# Redesigning a minibinder against UPF0234 protein CL658_03465

The target was the bacterial UPF0234 protein CL658_03465.

Target sequence: MADKHSFDIISKINLQQLDDAINQALREISNRYDLKDSKTTLEFNNTDNILTLESENDYKLTAAKDIFNNHLIKRKISIKAFNFHDPEKATGSRIRQKATVQQGIPQEKSKEIVKFIKSLNTKTQAQITGDSLRVTGKKIDDLQTIIQELKNSSIDCAMSFENFK

Starting binder sequence: DIKELMKLMKETMKEFKKEMKKVKTKEEAELLKEIVESMLEYFKKALSGDKEAKKEFKKQKKRQMRIAKKLMKRFNQ

All structures and binding outcomes described here were computed, and none was measured.

## Design 1: E41Q/Y42W/R66K

The binder substitutions E41Q/Y42W/R66K ranked lower than the starting sequence, which remained the incumbent, or best design so far. They removed a charge and enlarged an aromatic ring in helix 2, and exchanged basic residues in helix 3. Neither binder could be placed reliably on the target, so contacts offered no explanation.

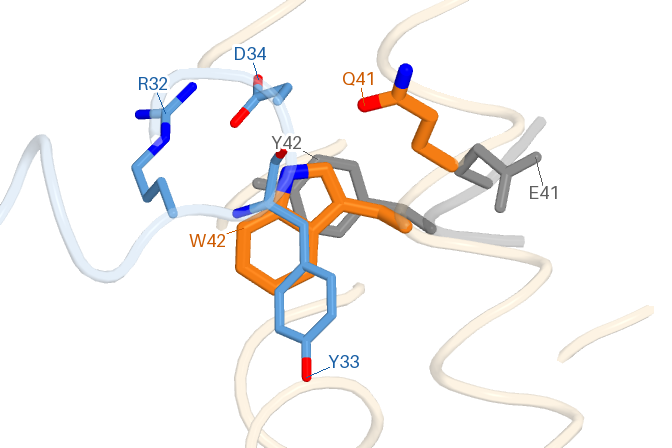
Binder substitutions Y42W and E41Q near target R32, Y33 and D34, with old side chains gray, new ones orange and target residues blue. Throughout, dashed lines are the polar contacts of just the one model drawn; a bond that most other predictions lack is treated as absent in the text.

## Design 2: Y42H/R66E

Y42H/R66E also ranked lower than the start. Helix 2 received a smaller, more polar ring, and a charge in helix 3 was reversed. The binding mode was still uncertain, leaving the cause unknown.

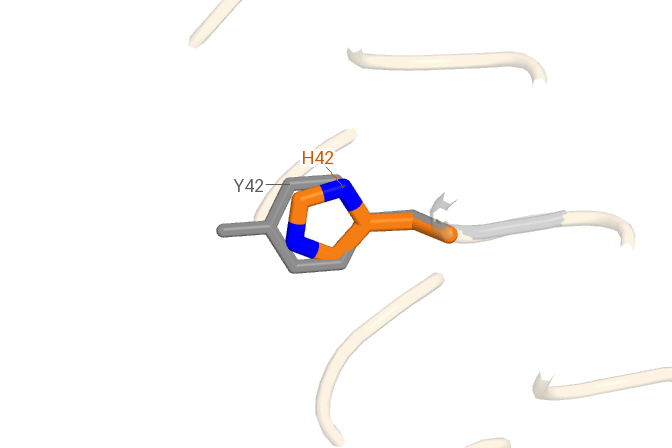
Binder substitution Y42H, with the old binder superimposed on the new pose.

## Design 3: M6K/V23A

M6K/V23A ranked higher and became the incumbent, now with a defined position on the target. Neither K6 in binder helix 1 nor A23 in a binder loop made a persistent target contact. Any effect was probably indirect, perhaps through the arrangement of the helices.

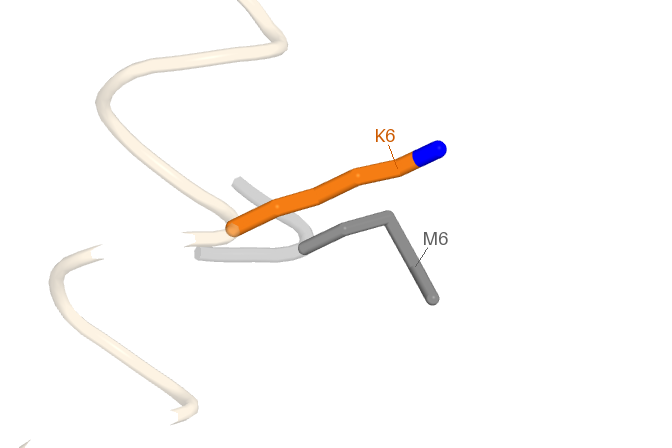
Binder substitution M6K, with no target residue near enough to show.

## Design 4: K45E

Reversing a helix 2 charge with K45E lowered the rank. The lysine had only grazed target Y33, yet the variant had no dependable placement. So marginal a contact did little to explain the result.

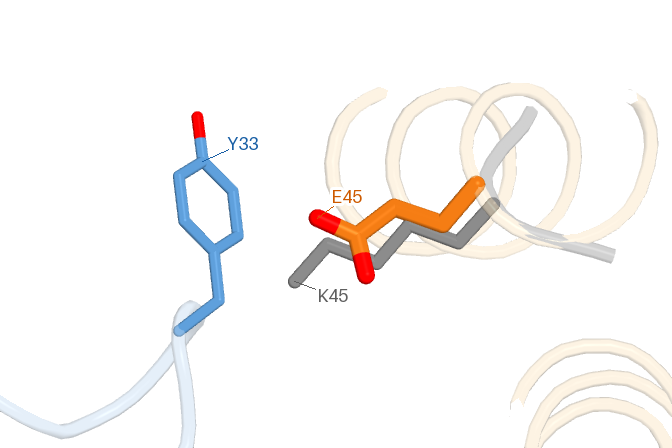
Binder substitution K45E beside target Y33.

## Design 5: I35M/L71I

I35M/L71I ranked far lower than the incumbent. Binder I35 in helix 2 and L71 in helix 3 had both rested against target Y59, with the leucine also touching target D58. The replacements were hydrophobic too, but the binding mode became uncertain, suggesting that side-chain shape mattered at one or both sites.

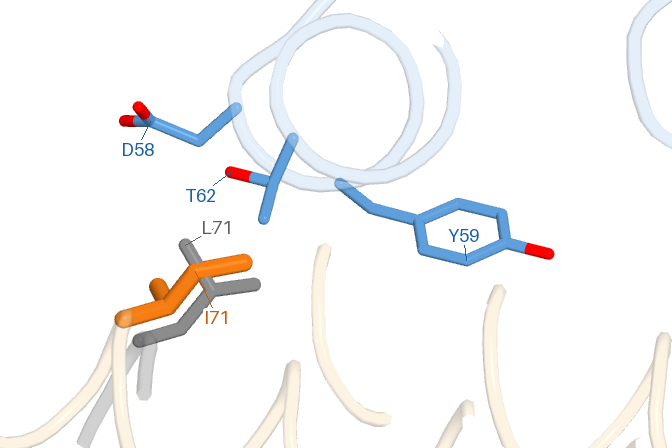
Binder substitution L71I near target D58, Y59 and T62.

## Design 6: E34M/Q60M/Q64N

The rank fell sharply with E34M/Q60M/Q64N. In binder helix 2, E34 had hydrogen-bonded to target N57 and leaned on target Y59, although it lay near the like-charged target E56. In helix 3, Q60 had hydrogen-bonded to target R32, and Q64 to target D34 and Y59.

The variant could not be positioned with confidence. Methionine is a poor hydrogen-bond partner and asparagine is shorter than glutamine, so disruption of this polar network was a plausible cause.

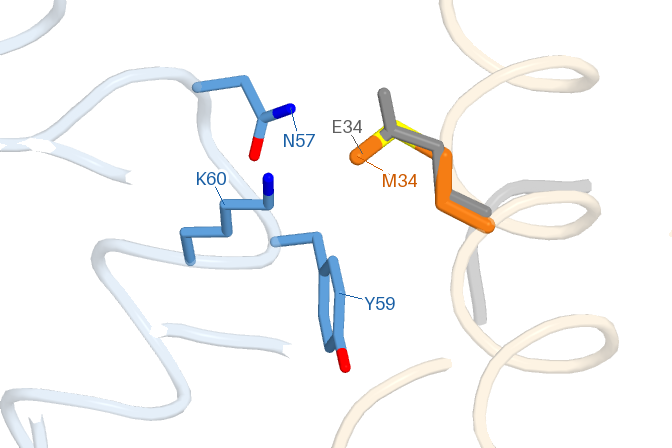
Binder substitution E34M near target N57, Y59 and K60, with the variant superimposed on the incumbent's pose.

## Design 7: Y42F

Y42F, in helix 2, ranked lower. The tyrosine had hydrogen-bonded to target R32 and D34 while lying against target Y33. Phenylalanine kept the ring without the hydroxyl, and the predicted complex became unreliable, implying that the hydroxyl mattered in this sequence background.

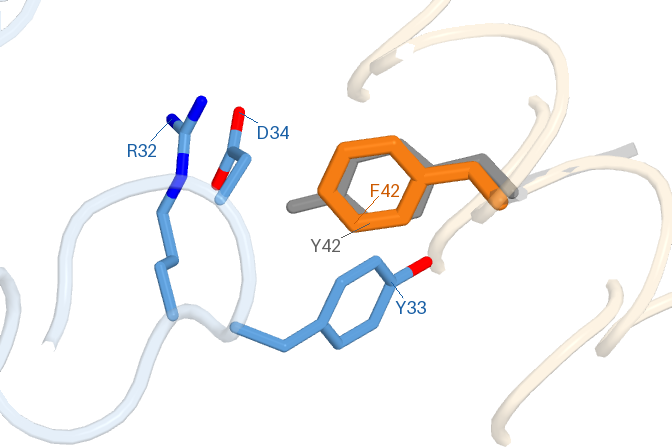
Binder substitution Y42F beside target R32, Y33 and D34.

## Design 8: R63F

R63F ranked far higher and was carried forward. The arginine in binder helix 3 had placed a positive charge near target R32. Phenylalanine instead nestled against target R32, A63, D66 and I67, probably both relieving repulsion and covering nonpolar surface.

Further along the helix, binder I67 gained contact with target D66, and binder K70 and L71 with target T62. Binder S38 lost its hydrogen bond and packing with target D34.

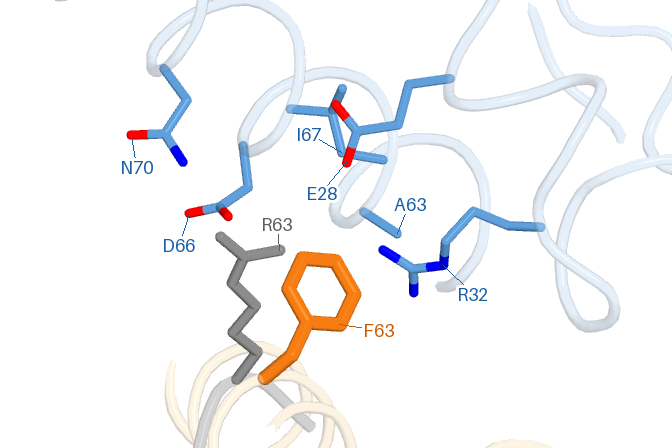
Binder substitution R63F among target E28, R32, A63, D66, I67 and N70.

## Design 9: L31K/I35V/R66N

Against the new incumbent, L31K/I35V/R66N ranked far lower. In binder helix 2, L31 had touched target N57 and I35 target Y59, while R66 in helix 3 had formed a salt bridge with target D66. No trustworthy complex emerged for the variant. Poorer hydrophobic packing or loss of the charge pair could have been responsible.

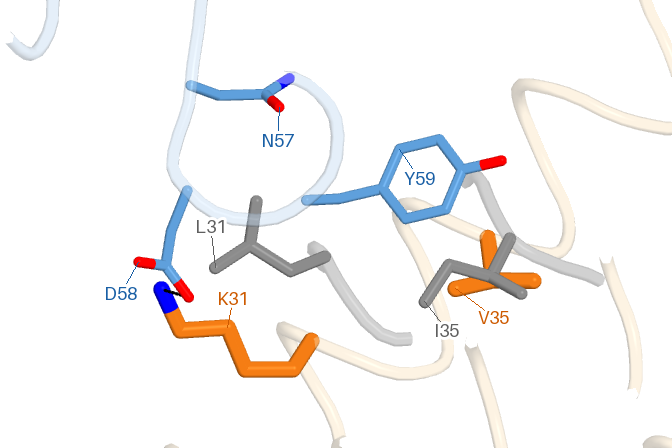
Binder substitutions L31K and I35V near target N57, D58 and Y59.

## Design 10: S38D

S38D produced a large drop in rank. The serine in helix 2 had hydrogen-bonded to target Y59, whereas the aspartate variant had no well-defined binding mode. With the neighboring binder residues unchanged, a carboxylate near target D34 may have been hard to accommodate.

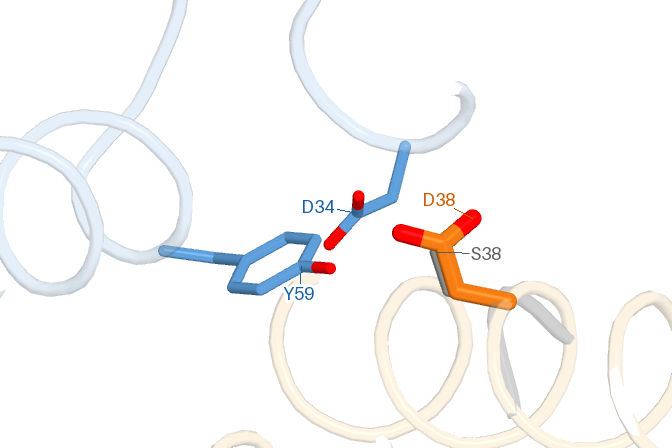
Binder substitution S38D near target D34 and Y59, with the variant superimposed on the incumbent's pose.

## Design 11: R74Y

R74Y left the rank about level and was not kept. The arginine in helix 3 had formed a salt bridge with target D58 and lain against target P87. Tyrosine retained only the proline contact, suggesting that the salt bridge was dispensable when a large side chain still reached that spot.

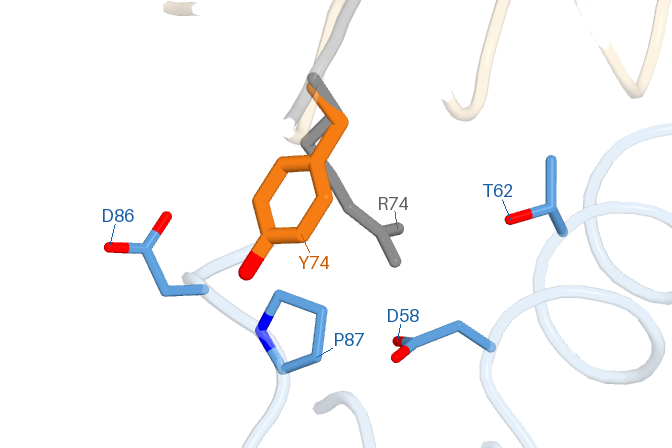
Binder substitution R74Y near target D58, T62, D86 and P87.

## Design 12: E37K/S38D/Y42M

E37K/S38D/Y42M, all in helix 2, ranked higher and became the incumbent. Binder position 37 made no lasting target contact before or after. Like the serine before it, binder D38 hydrogen-bonded to target Y59. It added a salt bridge with target K60, a backbone hydrogen bond with target Y33, and packing against target D34 and Y59.

Binder M42 lay against target Y33, giving up the tyrosine's hydrogen bond and packing with target D34. Binder Q60 gained a hydrogen bond to that aspartate and contact with target Y33. Meanwhile, binder F63 lost contact with target D66, and binder K70 and L71 with target T62.

Because S38D alone had ranked far lower, its effect evidently depended on its partners. Flexible methionine may have made room, or lysine may have offset the added charge, but neither was tested separately.

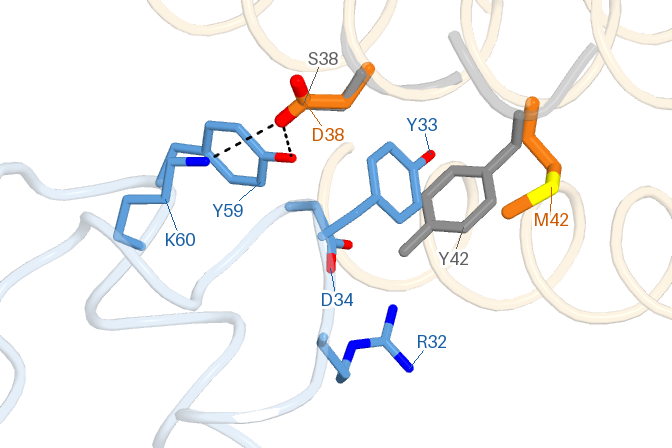
Binder substitutions S38D and Y42M among target R32, Y33, D34, Y59 and K60.

## Design 13: E41K/R74I

E41K/R74I ranked far lower. Position 41 in helix 2 touched target Y33 with either side chain. In helix 3, isoleucine merely brushed target T62, losing both the salt bridge to target D58 and the target P87 contact that tyrosine had preserved. Binder E34 also lost its contacts with target N57 and Y59 and its proximity to target E56. Shorter reach at position 74 was a plausible cause, as was the charge reversal at 41.

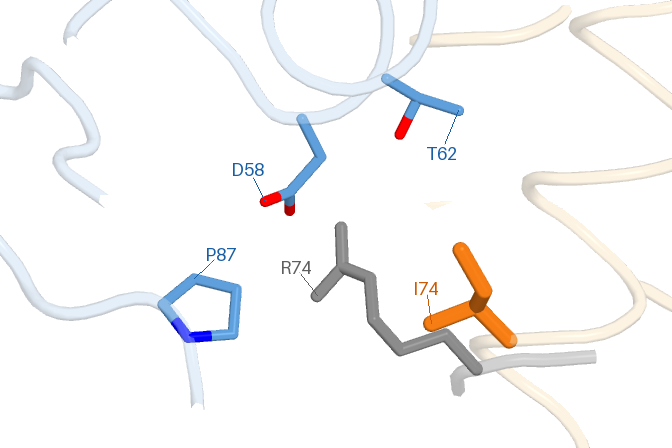
Binder substitution R74I near target D58, T62 and P87.

## Design 14: E34M/Q60D/Q64S

With E34M/Q60D/Q64S, the design ranked far below the incumbent. Binder E34 had engaged target N57 and Y59 and formed a salt bridge with target K60. The helix 3 glutamines had together hydrogen-bonded to target R32, D34 and Y59. As in design 6, placement became uncertain, which supported a role for these long polar side chains as a group.

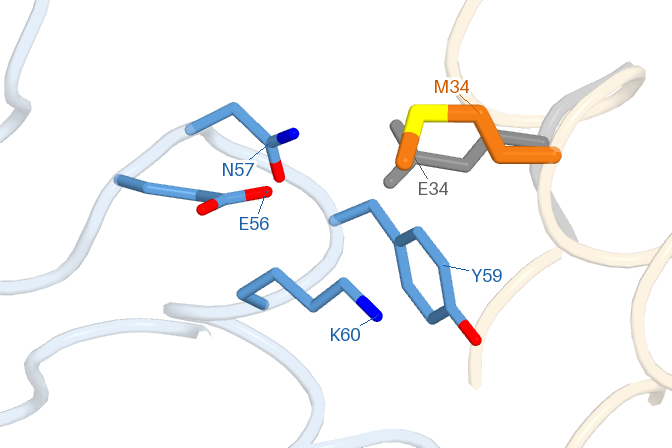
Binder substitution E34M near target E56, N57, Y59 and K60, with the variant superimposed on the incumbent's pose.

## Design 15: K44E/A68G

K44E/A68G ranked far lower and yielded no reliable complex. Neither K44 in helix 2 nor A68 in helix 3 had consistently touched the target, so direct contacts did not explain the drop. Glycine tends to destabilize helices and may have weakened the binder's fold.

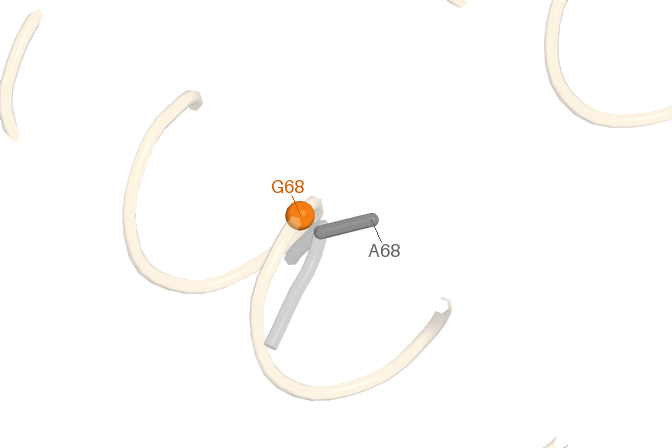
Binder substitution A68G, with no target residue near enough to show.

## Design 16: E28L/L40K/K44E

E28L/L40K/K44E roughly tied with the incumbent and was not adopted. These helix 2 positions lacked persistent target contacts before and after. Binder F63 regained contact with target D66 and binder K70 with target T62, while binder E27 approached the like-charged target D58. Tolerance of K44E here pointed toward A68G as the problem in design 15, without proving it.

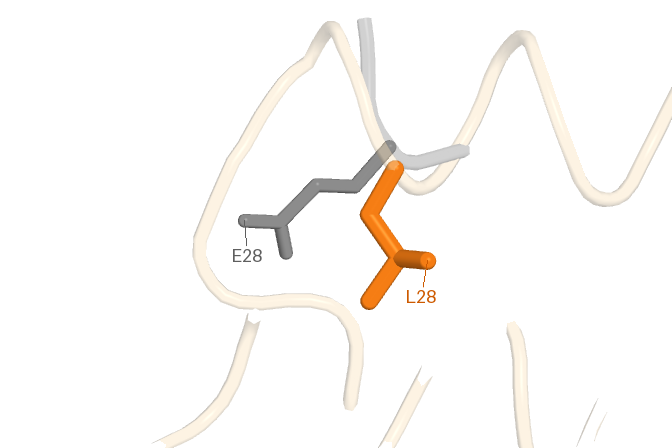
Binder substitution E28L, with no target residue close enough to draw.

## Design 17: A53M/Q60D

A steep fall in rank followed A53M/Q60D in helix 3. Binder A53 had made no regular target contact, but Q60 had hydrogen-bonded to target R32 and D34 and touched target Y33. The variant's binding mode was unresolved. Aspartate may have been too short, or repelled by target D34, although an effect of A53M could not be excluded.

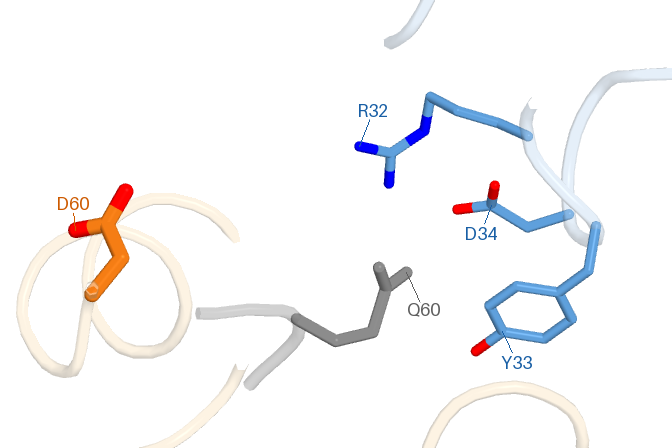
Binder substitution Q60D near target R32, Y33 and D34, with the variant superimposed on the incumbent's pose.

## Design 18: M42R/I67M

M42R/I67M ranked far lower. Binder M42 in helix 2 had rested on target Y33, and binder I67 in helix 3 had fitted among target Y59, T62, A63 and D66. The variant could not be placed reliably. An added positive charge near target R32, or loss of isoleucine's branched shape, might have spoiled the fit.

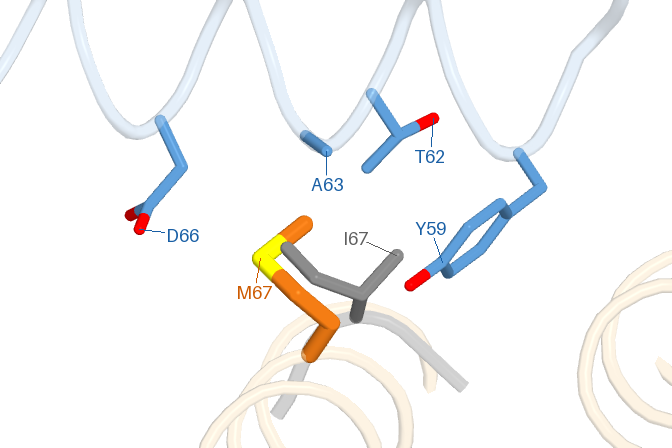
Binder substitution I67M among target Y59, T62, A63 and D66.

## The final design

Design 12 was the best overall and ranked far higher than the start, with a confidently predicted interface. It carried M6K/V23A/E37K/S38D/Y42M/R63F.

Final binder sequence: DIKELKKLMKETMKEFKKEMKKAKTKEEAELLKEIVKDMLEMFKKALSGDKEAKKEFKKQKKFQMRIAKKLMKRFNQ

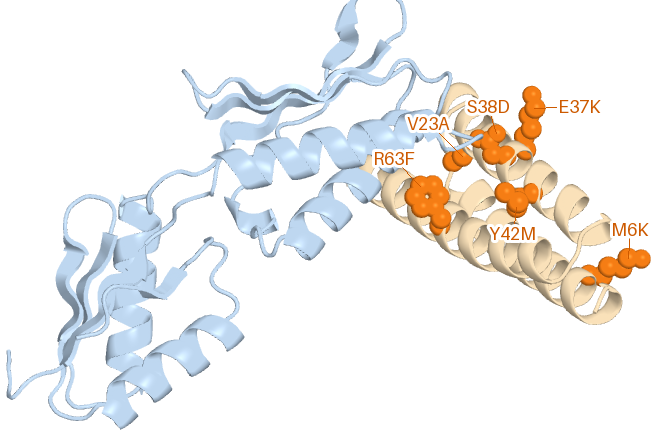
The final complex, with the target pale blue, the binder pale orange and side chains that differ from the start as orange spheres.

## What this target wants from a binder

The predictions favored well-fitted hydrophobic side chains on binder helices 2 and 3: I35, I67 and L71 around target Y59, L31 against target N57, and F63 against target R32, A63 and I67. R63F was the only substitution to raise the rank on its own.

Around this patch, they favored long polar side chains. Binder Q60 and Q64 hydrogen-bonded to the target's R32–D34 loop, and binder E34 engaged target N57 and K60. Basic binder residues R66 and K70 paired with target D66, while either arginine or tyrosine at binder position 74 reached target P87. Binder D38, paired with target K60, was favored only when introduced with K37 and M42.

The predictions argued against arginine at binder position 63 and against S38D, Y42F or K45E alone. With less certainty, because the substitutions came in groups, they also disfavored reshaping the aliphatic residues around target Y59, shortening the interface glutamines and placing glycine within helix 3.